# Substitutions in a helical minibinder against an ANTAR domain protein

The binder covers a largely helical surface of an ANTAR domain-containing protein from Actinomycetes. Leucines, alanines and other nonpolar residues make up much of this surface, with polar and charged side chains among them. All structures and binding effects described here come from computation, not from measurement.

Target sequence: MLIPRRDAVALRFAELLRDLERSQPSDTETALRELTSNAAAALPGAVSASITVATREGEVKSVAATDSVADKIDDIQRRTKQGPCLEAAWEQHTMRIRNIETEQRWPVFCQETQQNTDIRSSLAFQLFRNRDAMGALNFYSDVADAFDDDAVELGLILATHTAVAWNLLVRDEQFRSALASRDLIGQAKGILMERFGVDAAGAFGLLRRLSQESNTPLVDLAEQVIESRPEETPPT

Starting binder sequence: MSKKEKKEMLKGFKKFIKYLLKLLKKLLKIYIKEAEESDDPDEIEDAILFIRAIIWFRPNLKKILKKVEKEL

In silico complex, binder last:
Amino acid sequence: MLIPRRDAVALRFAELLRDLERSQPSDTETALRELTSNAAAALPGAVSASITVATREGEVKSVAATDSVADKIDDIQRRTKQGPCLEAAWEQHTMRIRNIETEQRWPVFCQETQQNTDIRSSLAFQLFRNRDAMGALNFYSDVADAFDDDAVELGLILATHTAVAWNLLVRDEQFRSALASRDLIGQAKGILMERFGVDAAGAFGLLRRLSQESNTPLVDLAEQVIESRPEETPPT
Amino acid sequence: MSKKEKKEMLKGFKKFIKYLLKLLKKLLKIYIKEAEESDDPDEIEDAILFIRAIIWFRPNLKKILKKVEKEL
Repeated sequence: MLIPRRDAVALRFAELLRDLERSQPSDTETALRELTSNAAAALPGAVSASITVATREGEVKSVAATDSVADKIDDIQRRTKQGPCLEAAWEQHTMRIRNIETEQRWPVFCQETQQNTDIRSSLAFQLFRNRDAMGALNFYSDVADAFDDDAVELGLILATHTAVAWNLLVRDEQFRSALASRDLIGQAKGILMERFGVDAAGAFGLLRRLSQESNTPLVDLAEQVIESRPEETPPT
Repeated sequence: MSKKEKKEMLKGFKKFIKYLLKLLKKLLKIYIKEAEESDDPDEIEDAILFIRAIIWFRPNLKKILKKVEKEL
């Protein structure tokens, strides 16, 4: 069954793009473009930016590009099957190409970028990664070495907040699950505080101890505590 | 970084944070409307979770904005 894995990745990529469109795609696309544009304006040296979604199989799409230059670079990655979104950005949160002319990791990508654009350096940050797809915020400059360590620090702050905005705009399922997990633990703490007359720190300690003793993840245990609450169902 | 370059960077960052706050305010209205109008309990619960997330993030962004404005 050597073919189903590749077809499954392509289907998951298409599902991600459809989910993005279902989230009110005209308003979402506009908001993402404005967010990306404002992030680029905040990073010294950046002349172009994009949010890119990619798969390990080489599918690449710009979902929020400030201009046609960013679209060209994503197209170069897709055509050459080389570039930061296809390889290194999957493994690291930050990717920097200090100088396109000397970058050795992606020689065909760099050559075509030099030939078809004025871009000479780039800085990219992972926004999300799951099994099938990765999203990144990319900054581009027409000056080599435009992004020093200070730019990386500022860019990380911009990317972190962009990731939160992205998750809210596209209703990311992993982000939703994380929010639900934190809320469940908070609810379970409140139930334990009331039931056993302990403070919030004591309630969390009980949950942690029970989690360790039962080899049960904290969130699953919190859910069990919440589900046992009907024993004290309030009157209607 | 010169004093002028630092000031221009902070102006850009201020603009970014202001846009984030504007975007979160817009999203909050959308999620409140969905929570009020949806017939699907799962959609209502999701909207409420996202409302809570926005309420959590906004005060931190407002603090950052005040610090940036003080530095300008």

The 72-residue binder meets the target with two helices. On the first, Met9, Phe13, Phe16, Tyr19 and Leu20 lie across a patch that includes target Leu35, Leu154, Leu158 and His161. The second reaches target Val164, Leu168 and Leu179. Each variant is compared with the parent sequence, meaning the best design so far, and its substitutions are carried forward only if it comes out ahead.

## Phe16Trp + Tyr19Phe

Phe16Trp + Tyr19Phe is predicted to diminish binding sharply. In the parent, binder Phe16 sits among target Leu35, Asn38, Ala39, Leu158 and His161, while binder Tyr19 hydrogen-bonds to the backbone of target Ala31. The variant cannot be placed reliably. Tryptophan may be too bulky, and phenylalanine lacks tyrosine's hydroxyl, but the two effects are not separated.

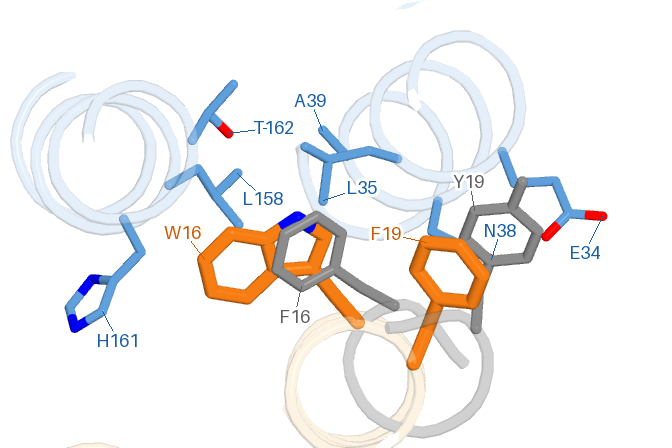
Phe16Trp + Tyr19Phe, with old side chains in gray, new ones in orange, and target residues including Leu35, Leu158 and His161 in blue. Only one of the repeated predictions is pictured each time, with dashes for its possible hydrogen bonds; the discussion ignores those that don't recur across predictions.

## Ile30Leu + Leu49Pro + Phe57Tyr

Ile30Leu + Leu49Pro + Phe57Tyr comes out ahead in the prediction and becomes the parent sequence. On the second helix, Tyr57 preserves the contact with target Val164 and adds packing and a hydrogen bond to target His161. The binder shifts, and position 49 leaves target Leu179, Ala180 and Asp183 for Arg176, while position 30 remains peripheral. The new hydroxyl plausibly helps, although its contribution is not isolated.

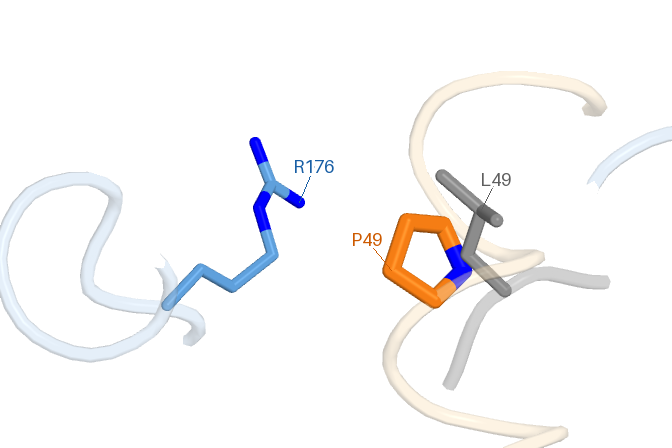
Leu49Pro beside target Arg176, with the old binder superimposed on the new pose.

## Tyr19Val + Glu34Leu + Pro59Val

By the model, Tyr19Val + Glu34Leu + Pro59Val is far less likely to bind. No dependable pose emerges. Valine probably cannot cover target Glu34, Leu35 and Asn38 as binder Tyr19 does, and leucine cannot maintain the salt bridge from binder Glu34 to target Arg171. Binder Pro59 has no consistent contact to lose.

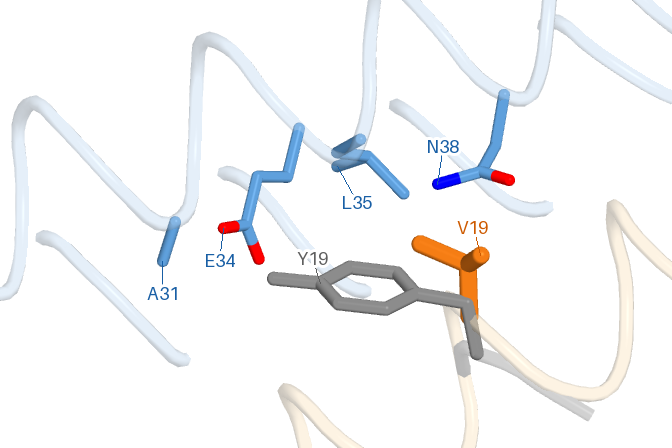
Tyr19Val, overlaid on the parent pose, near target Ala31, Glu34, Leu35 and Asn38.

## Ala53Leu + Leu61Val

Ala53Leu + Leu61Val is predicted to be beneficial, and both substitutions are kept. Binder Ala53 only grazes target Leu168, whereas the longer leucine packs against it, possibly filling a nonpolar gap. Position 61 gives up a marginal contact with target His161. An accompanying shift brings binder Phe13 onto target Leu154 and binder Leu23 onto target Ala31 and Leu35, so the gain may be spread across the interface.

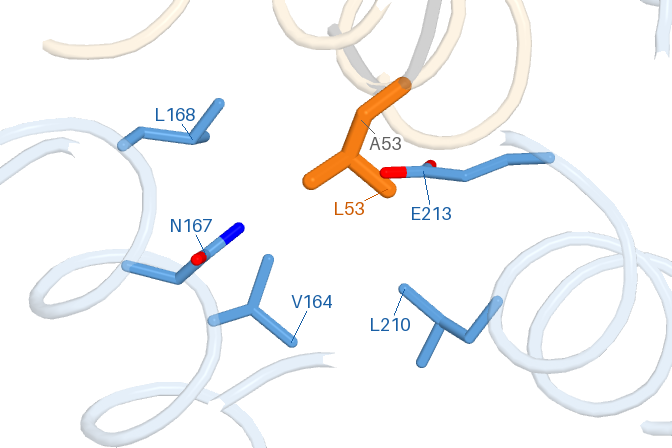
Ala53Leu near target Val164, Asn167 and Leu168, with the old binder superimposed on the new pose.

## Pro49Leu + Phe50Gln + Pro59Val

Pro49Leu + Phe50Gln + Pro59Val comes out behind in the prediction. Binder Phe50 rests against target Leu168 and Arg171, but glutamine makes only glancing contacts, and binder Leu53 also loses its hold on Leu168. Positions 49 and 59 have no regular partner before or after. The lost packing may outweigh a salt bridge gained between binder Asp46 and target Arg176.

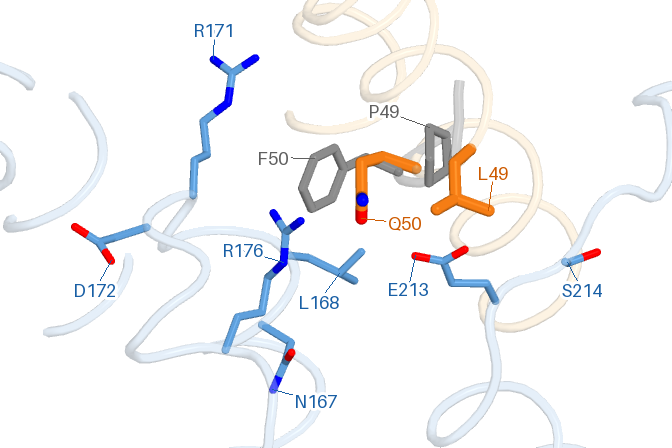
Phe50Gln + Pro49Leu with target residues including Leu168, Arg171 and Arg176.

## Tyr19Lys + Trp56Arg

Tyr19Lys + Trp56Arg is predicted to be strongly deleterious. Lysine merely brushes target Glu34 and Leu35, which the tyrosine ring covers, and binder Leu23 also slips off Leu35. A flexible, charged chain seems a poor cover for this leucine. Position 56 makes no lasting target contact in either form, though an effect on the binder's own fold is possible.

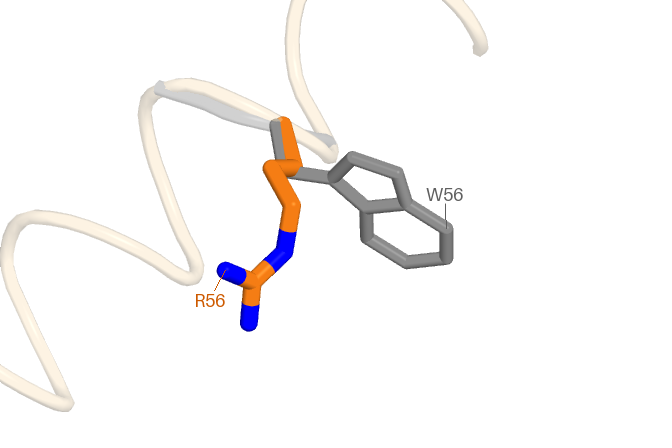
Trp56Arg, with the old binder superimposed on the new pose and no target residue near enough to draw.

## Phe16Arg + Leu24Lys + Lys67Tyr

The variant Phe16Arg + Leu24Lys + Lys67Tyr falls far behind in the prediction. It has no reliable placement on the target. Binder Leu24 and Lys67 make only faint contacts in the parent, so suspicion falls on Arg16, which would put a charge into a mostly nonpolar pocket.

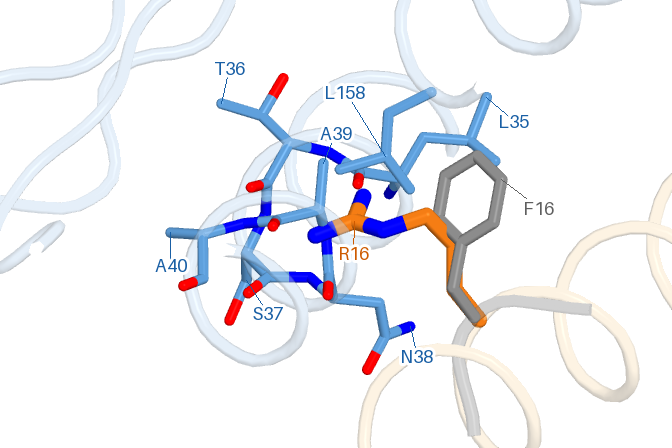
Phe16Arg, overlaid on the parent pose, among target Leu35, Asn38, Ala39 and Leu158.

## Phe16Leu + Asp46Ala

With Phe16Leu + Asp46Ala, the design is much less likely to bind, by the model. Its pose is again uncertain. Binder Asp46 has no consistent partner in this parent, which suggests that the smaller leucine, although hydrophobic, fails to fill the space of the Phe16 ring.

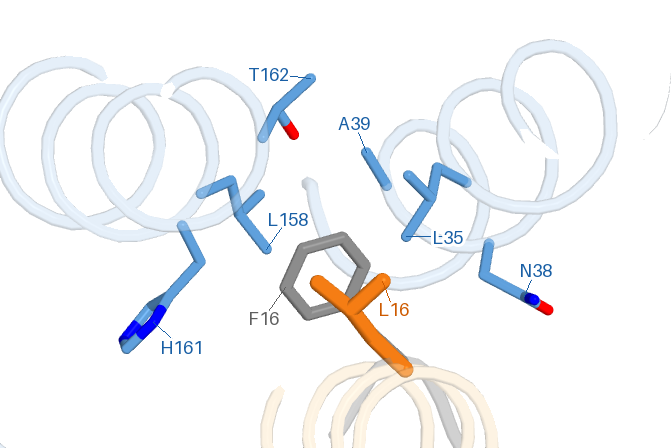
Phe16Leu, overlaid on the parent pose, among target Leu35, Leu158 and His161.

## Phe13Ala + Phe16Tyr + Arg52Asn

Phe13Ala + Phe16Tyr + Arg52Asn is predicted to diminish binding greatly. The packing of binder Phe13 against target Leu154, Ile157 and Leu158 disappears, and the binder adopts a different pose. Its Tyr16 now lies against the target's Ala10 and Phe13 and hydrogen-bonds to target His161. Position 52 remains without a steady contact. This variant alone cannot show which substitution is responsible.

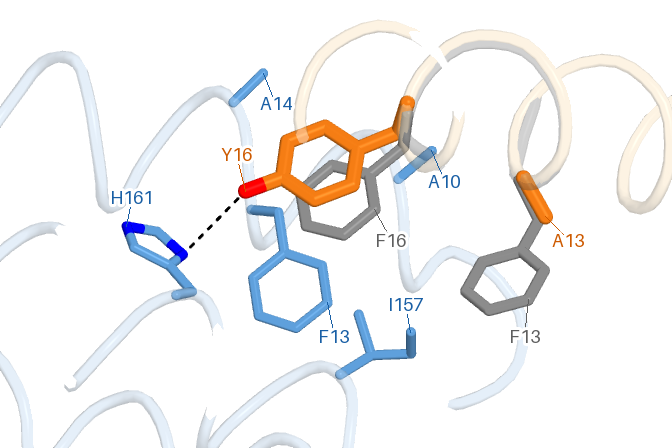
Phe16Tyr + Phe13Ala near target Ala10, Phe13 and His161, with the old binder superimposed on the new pose.

## Phe13Ala

Phe13Ala alone comes out far behind in the prediction. A methyl group probably cannot span target Leu154, Ile157 and Leu158, and no trustworthy pose remains. Removing this ring is thus enough to cause a large loss, so the preceding result need not count against Tyr16.

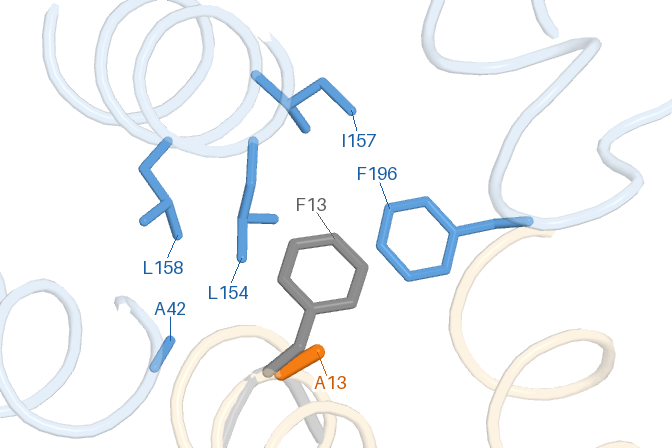
Phe13Ala, overlaid on the parent pose, facing target Leu154, Ile157 and Leu158.

## Tyr19Ala + Tyr57His

Tyr19Ala + Tyr57His is predicted to be deleterious. Binder Ala19 still touches target Glu34 but loses Leu35. Binder His57 retains the hydrogen bond to target His161 and the contact with Val164, yet no longer packs against His161. Both replacements are smaller, and reduced surface coverage is a likely cost.

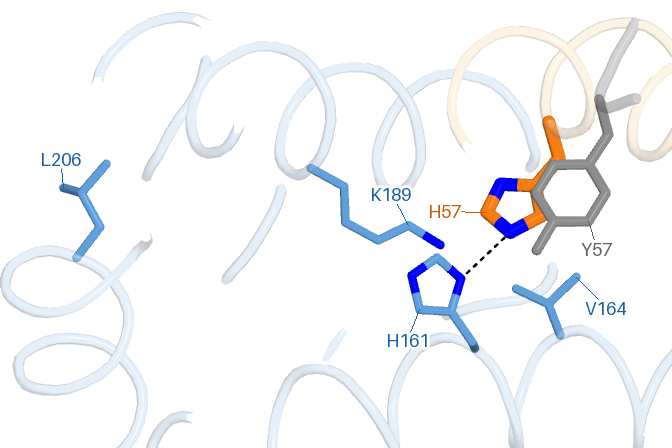
Tyr57His with target residues including His161 and Val164.

## Gly12Ala + Phe16Tyr + Pro49Ala

Gly12Ala + Phe16Tyr + Pro49Ala is predicted to boost binding and becomes the parent sequence. The methyl of binder Ala12 settles against target Ala41 and Ala42, which glycine scarcely reaches. Binder Tyr16 keeps the pocket contacts of phenylalanine and adds hydrogen bonds to target Thr162 and to the backbone of Leu158 and Thr162. Position 49 still has no regular partner. Burying a hydroxyl is costly unless it finds such bonds, and alanine favors helices more than glycine or proline does, so any of the three substitutions may contribute.

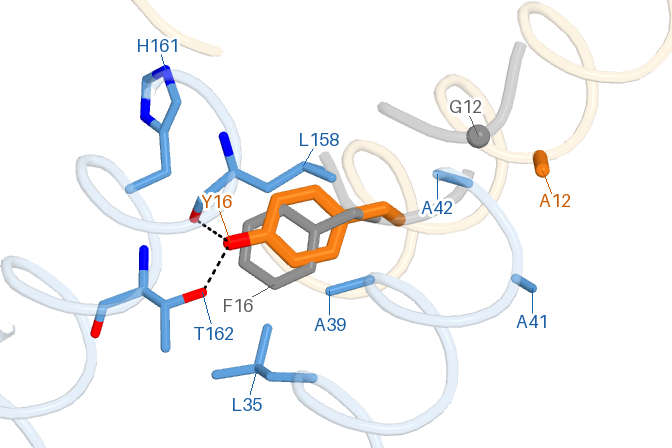
Phe16Tyr + Gly12Ala with target residues including Ala41, Ala42, Leu158 and Thr162.

## Phe13Tyr + Lys15Thr

The model makes Phe13Tyr + Lys15Thr less likely to bind. Binder Tyr13 gains a hydrogen bond to target His161 but loses contact with Leu154, while the short Thr15 hardly reaches target Asn38, against which lysine packs. A new hydrogen bond apparently does not always repay lost packing.

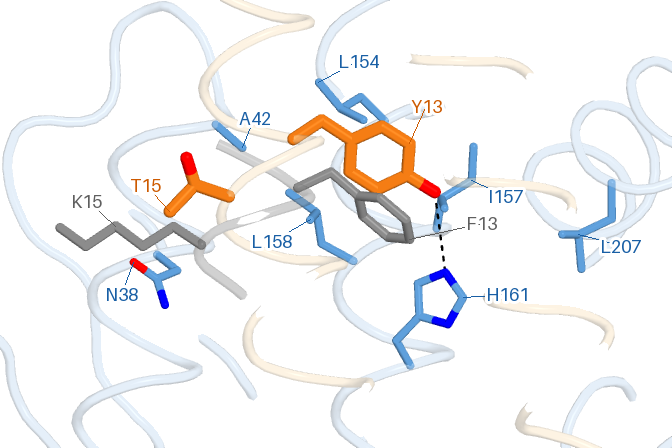
Phe13Tyr + Lys15Thr with target residues including Asn38, Leu154 and His161.

## Tyr16Gln

Tyr16Gln is predicted to be severely deleterious. The binder takes a different pose, in which glutamine only skims target Ala10, Leu11, Ala14 and His161. Glutamine can form hydrogen bonds, but the aromatic ring appears necessary to seat this position between target Leu35 and Leu158.

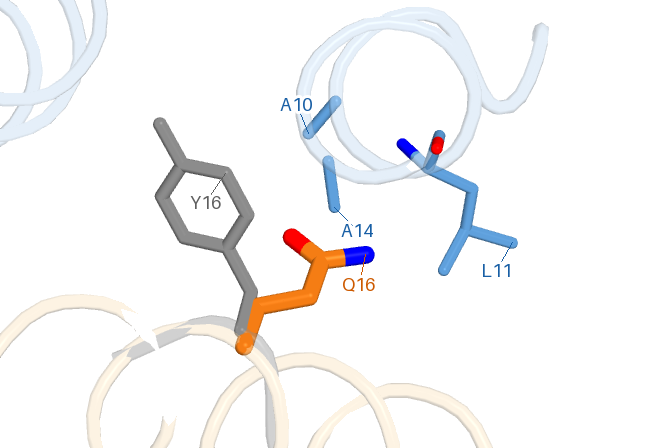
Tyr16Gln near target Ala10, Leu11 and Ala14, with the old binder superimposed on the new pose.

## Ala12Arg + Glu34Ile + Glu71Asn

In the prediction, Ala12Arg + Glu34Ile + Glu71Asn comes out far behind. Binder Arg12 forms a salt bridge with target Asp7 but abandons Ala41 and Ala42, and binder Ile34 loses the bridge to target Arg171. Binder Met9, Leu23 and Leu27 also shed contacts, perhaps because the bulky arginine displaces the first helix. Position 71 has no steady contact either way.

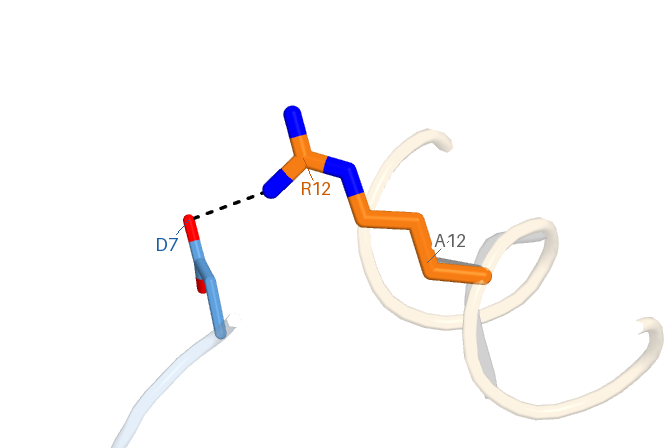
Ala12Arg beside target Asp7, with the old binder superimposed on the new pose.

## Lys6Asp

Lys6Asp, a charge reversal early in the first helix, is predicted to diminish binding. The pose changes, although neither side chain consistently touches the target. The contacts do not explain this result.

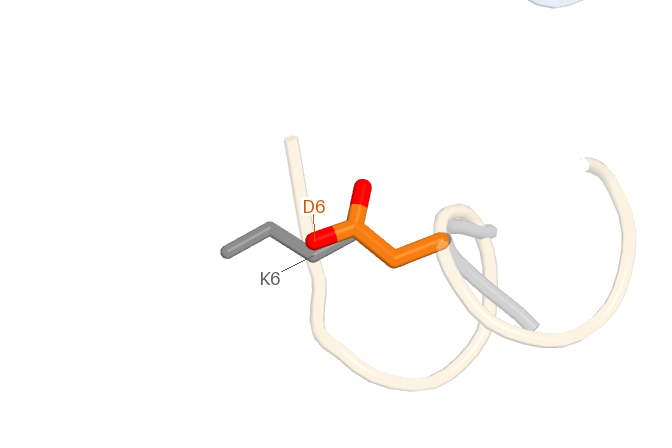
Lys6Asp, with the old binder superimposed on the new pose and no target residue near enough to draw.

## Phe50Arg

Phe50Arg is more likely to bind, by the model, and is carried forward. Arginine preserves the ring's contact with target Leu168, adds one with Leu179, and hydrogen-bonds to the backbone of target Asn167 and Leu168. Its hydrocarbon stem can pack while its charged tip donates hydrogen bonds, which seems to outweigh repulsion from nearby target Arg176.

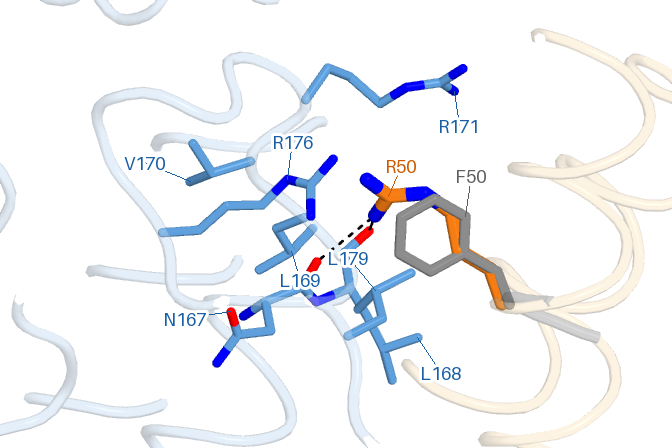
Phe50Arg near target Asn167, Leu168, Arg176 and Leu179, with the old binder superimposed on the new pose.

## Tyr57Leu

Tyr57Leu is predicted to be deleterious, so the parent sequence stands. Leucine keeps the contact with target Val164 but loses both the packing and the hydrogen bond to His161. This single substitution supports the inference that tyrosine suits the site by engaging both residues.

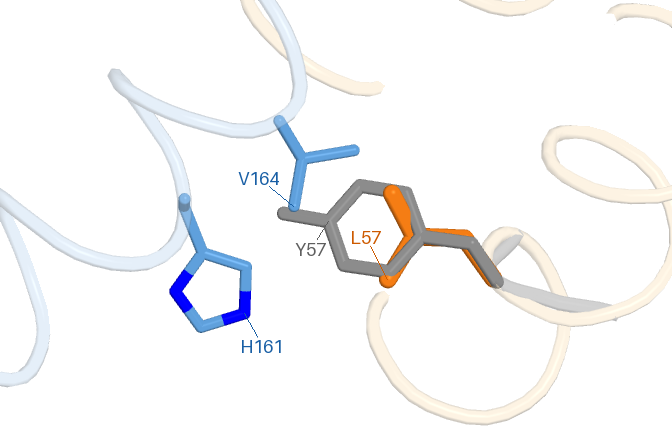
Tyr57Leu near target His161 and Val164, with the old binder superimposed on the new pose.

## Gly12Ala + Phe16Tyr + Ile30Leu + Leu49Ala + Phe50Arg + Ala53Leu + Phe57Tyr + Leu61Val

The best design overall is the Phe50Arg variant, which carries these eight differences from the start. It comes out far ahead of the starting binder in the prediction, and its interface is modelled with confidence.

Final binder sequence: MSKKEKKEMLKAFKKYIKYLLKLLKKLLKLYIKEAEESDDPDEIEDAIARIRLIIWYRPNVKKILKKVEKEL

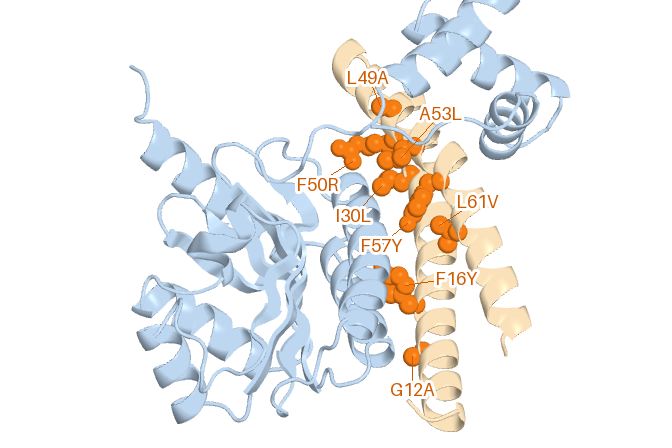
The final complex, with the target in pale blue, the binder in pale orange, and side chains that differ from the start as orange spheres.

For this target, the predictions favor two aromatic anchors on the binder's first helix: phenylalanine at position 13, against target Leu154, Ile157 and Leu158, and tyrosine at 16, hydrogen-bonded to target Thr162. Combined substitutions also suggest keeping a small alanine at 12, a tyrosine at 19 to cover target Leu35, and a glutamate at 34 to pair with target Arg171. On the second helix, the predictions favor arginine at 50 and probably leucine at 53 around target Leu168, with tyrosine at 57 engaging target His161.

They most clearly disfavor removing the ring at binder position 13 or 16. Leucine at 57 and aspartate at 6 also carry predicted costs, as do variants that gain a polar contact while giving up established nonpolar packing.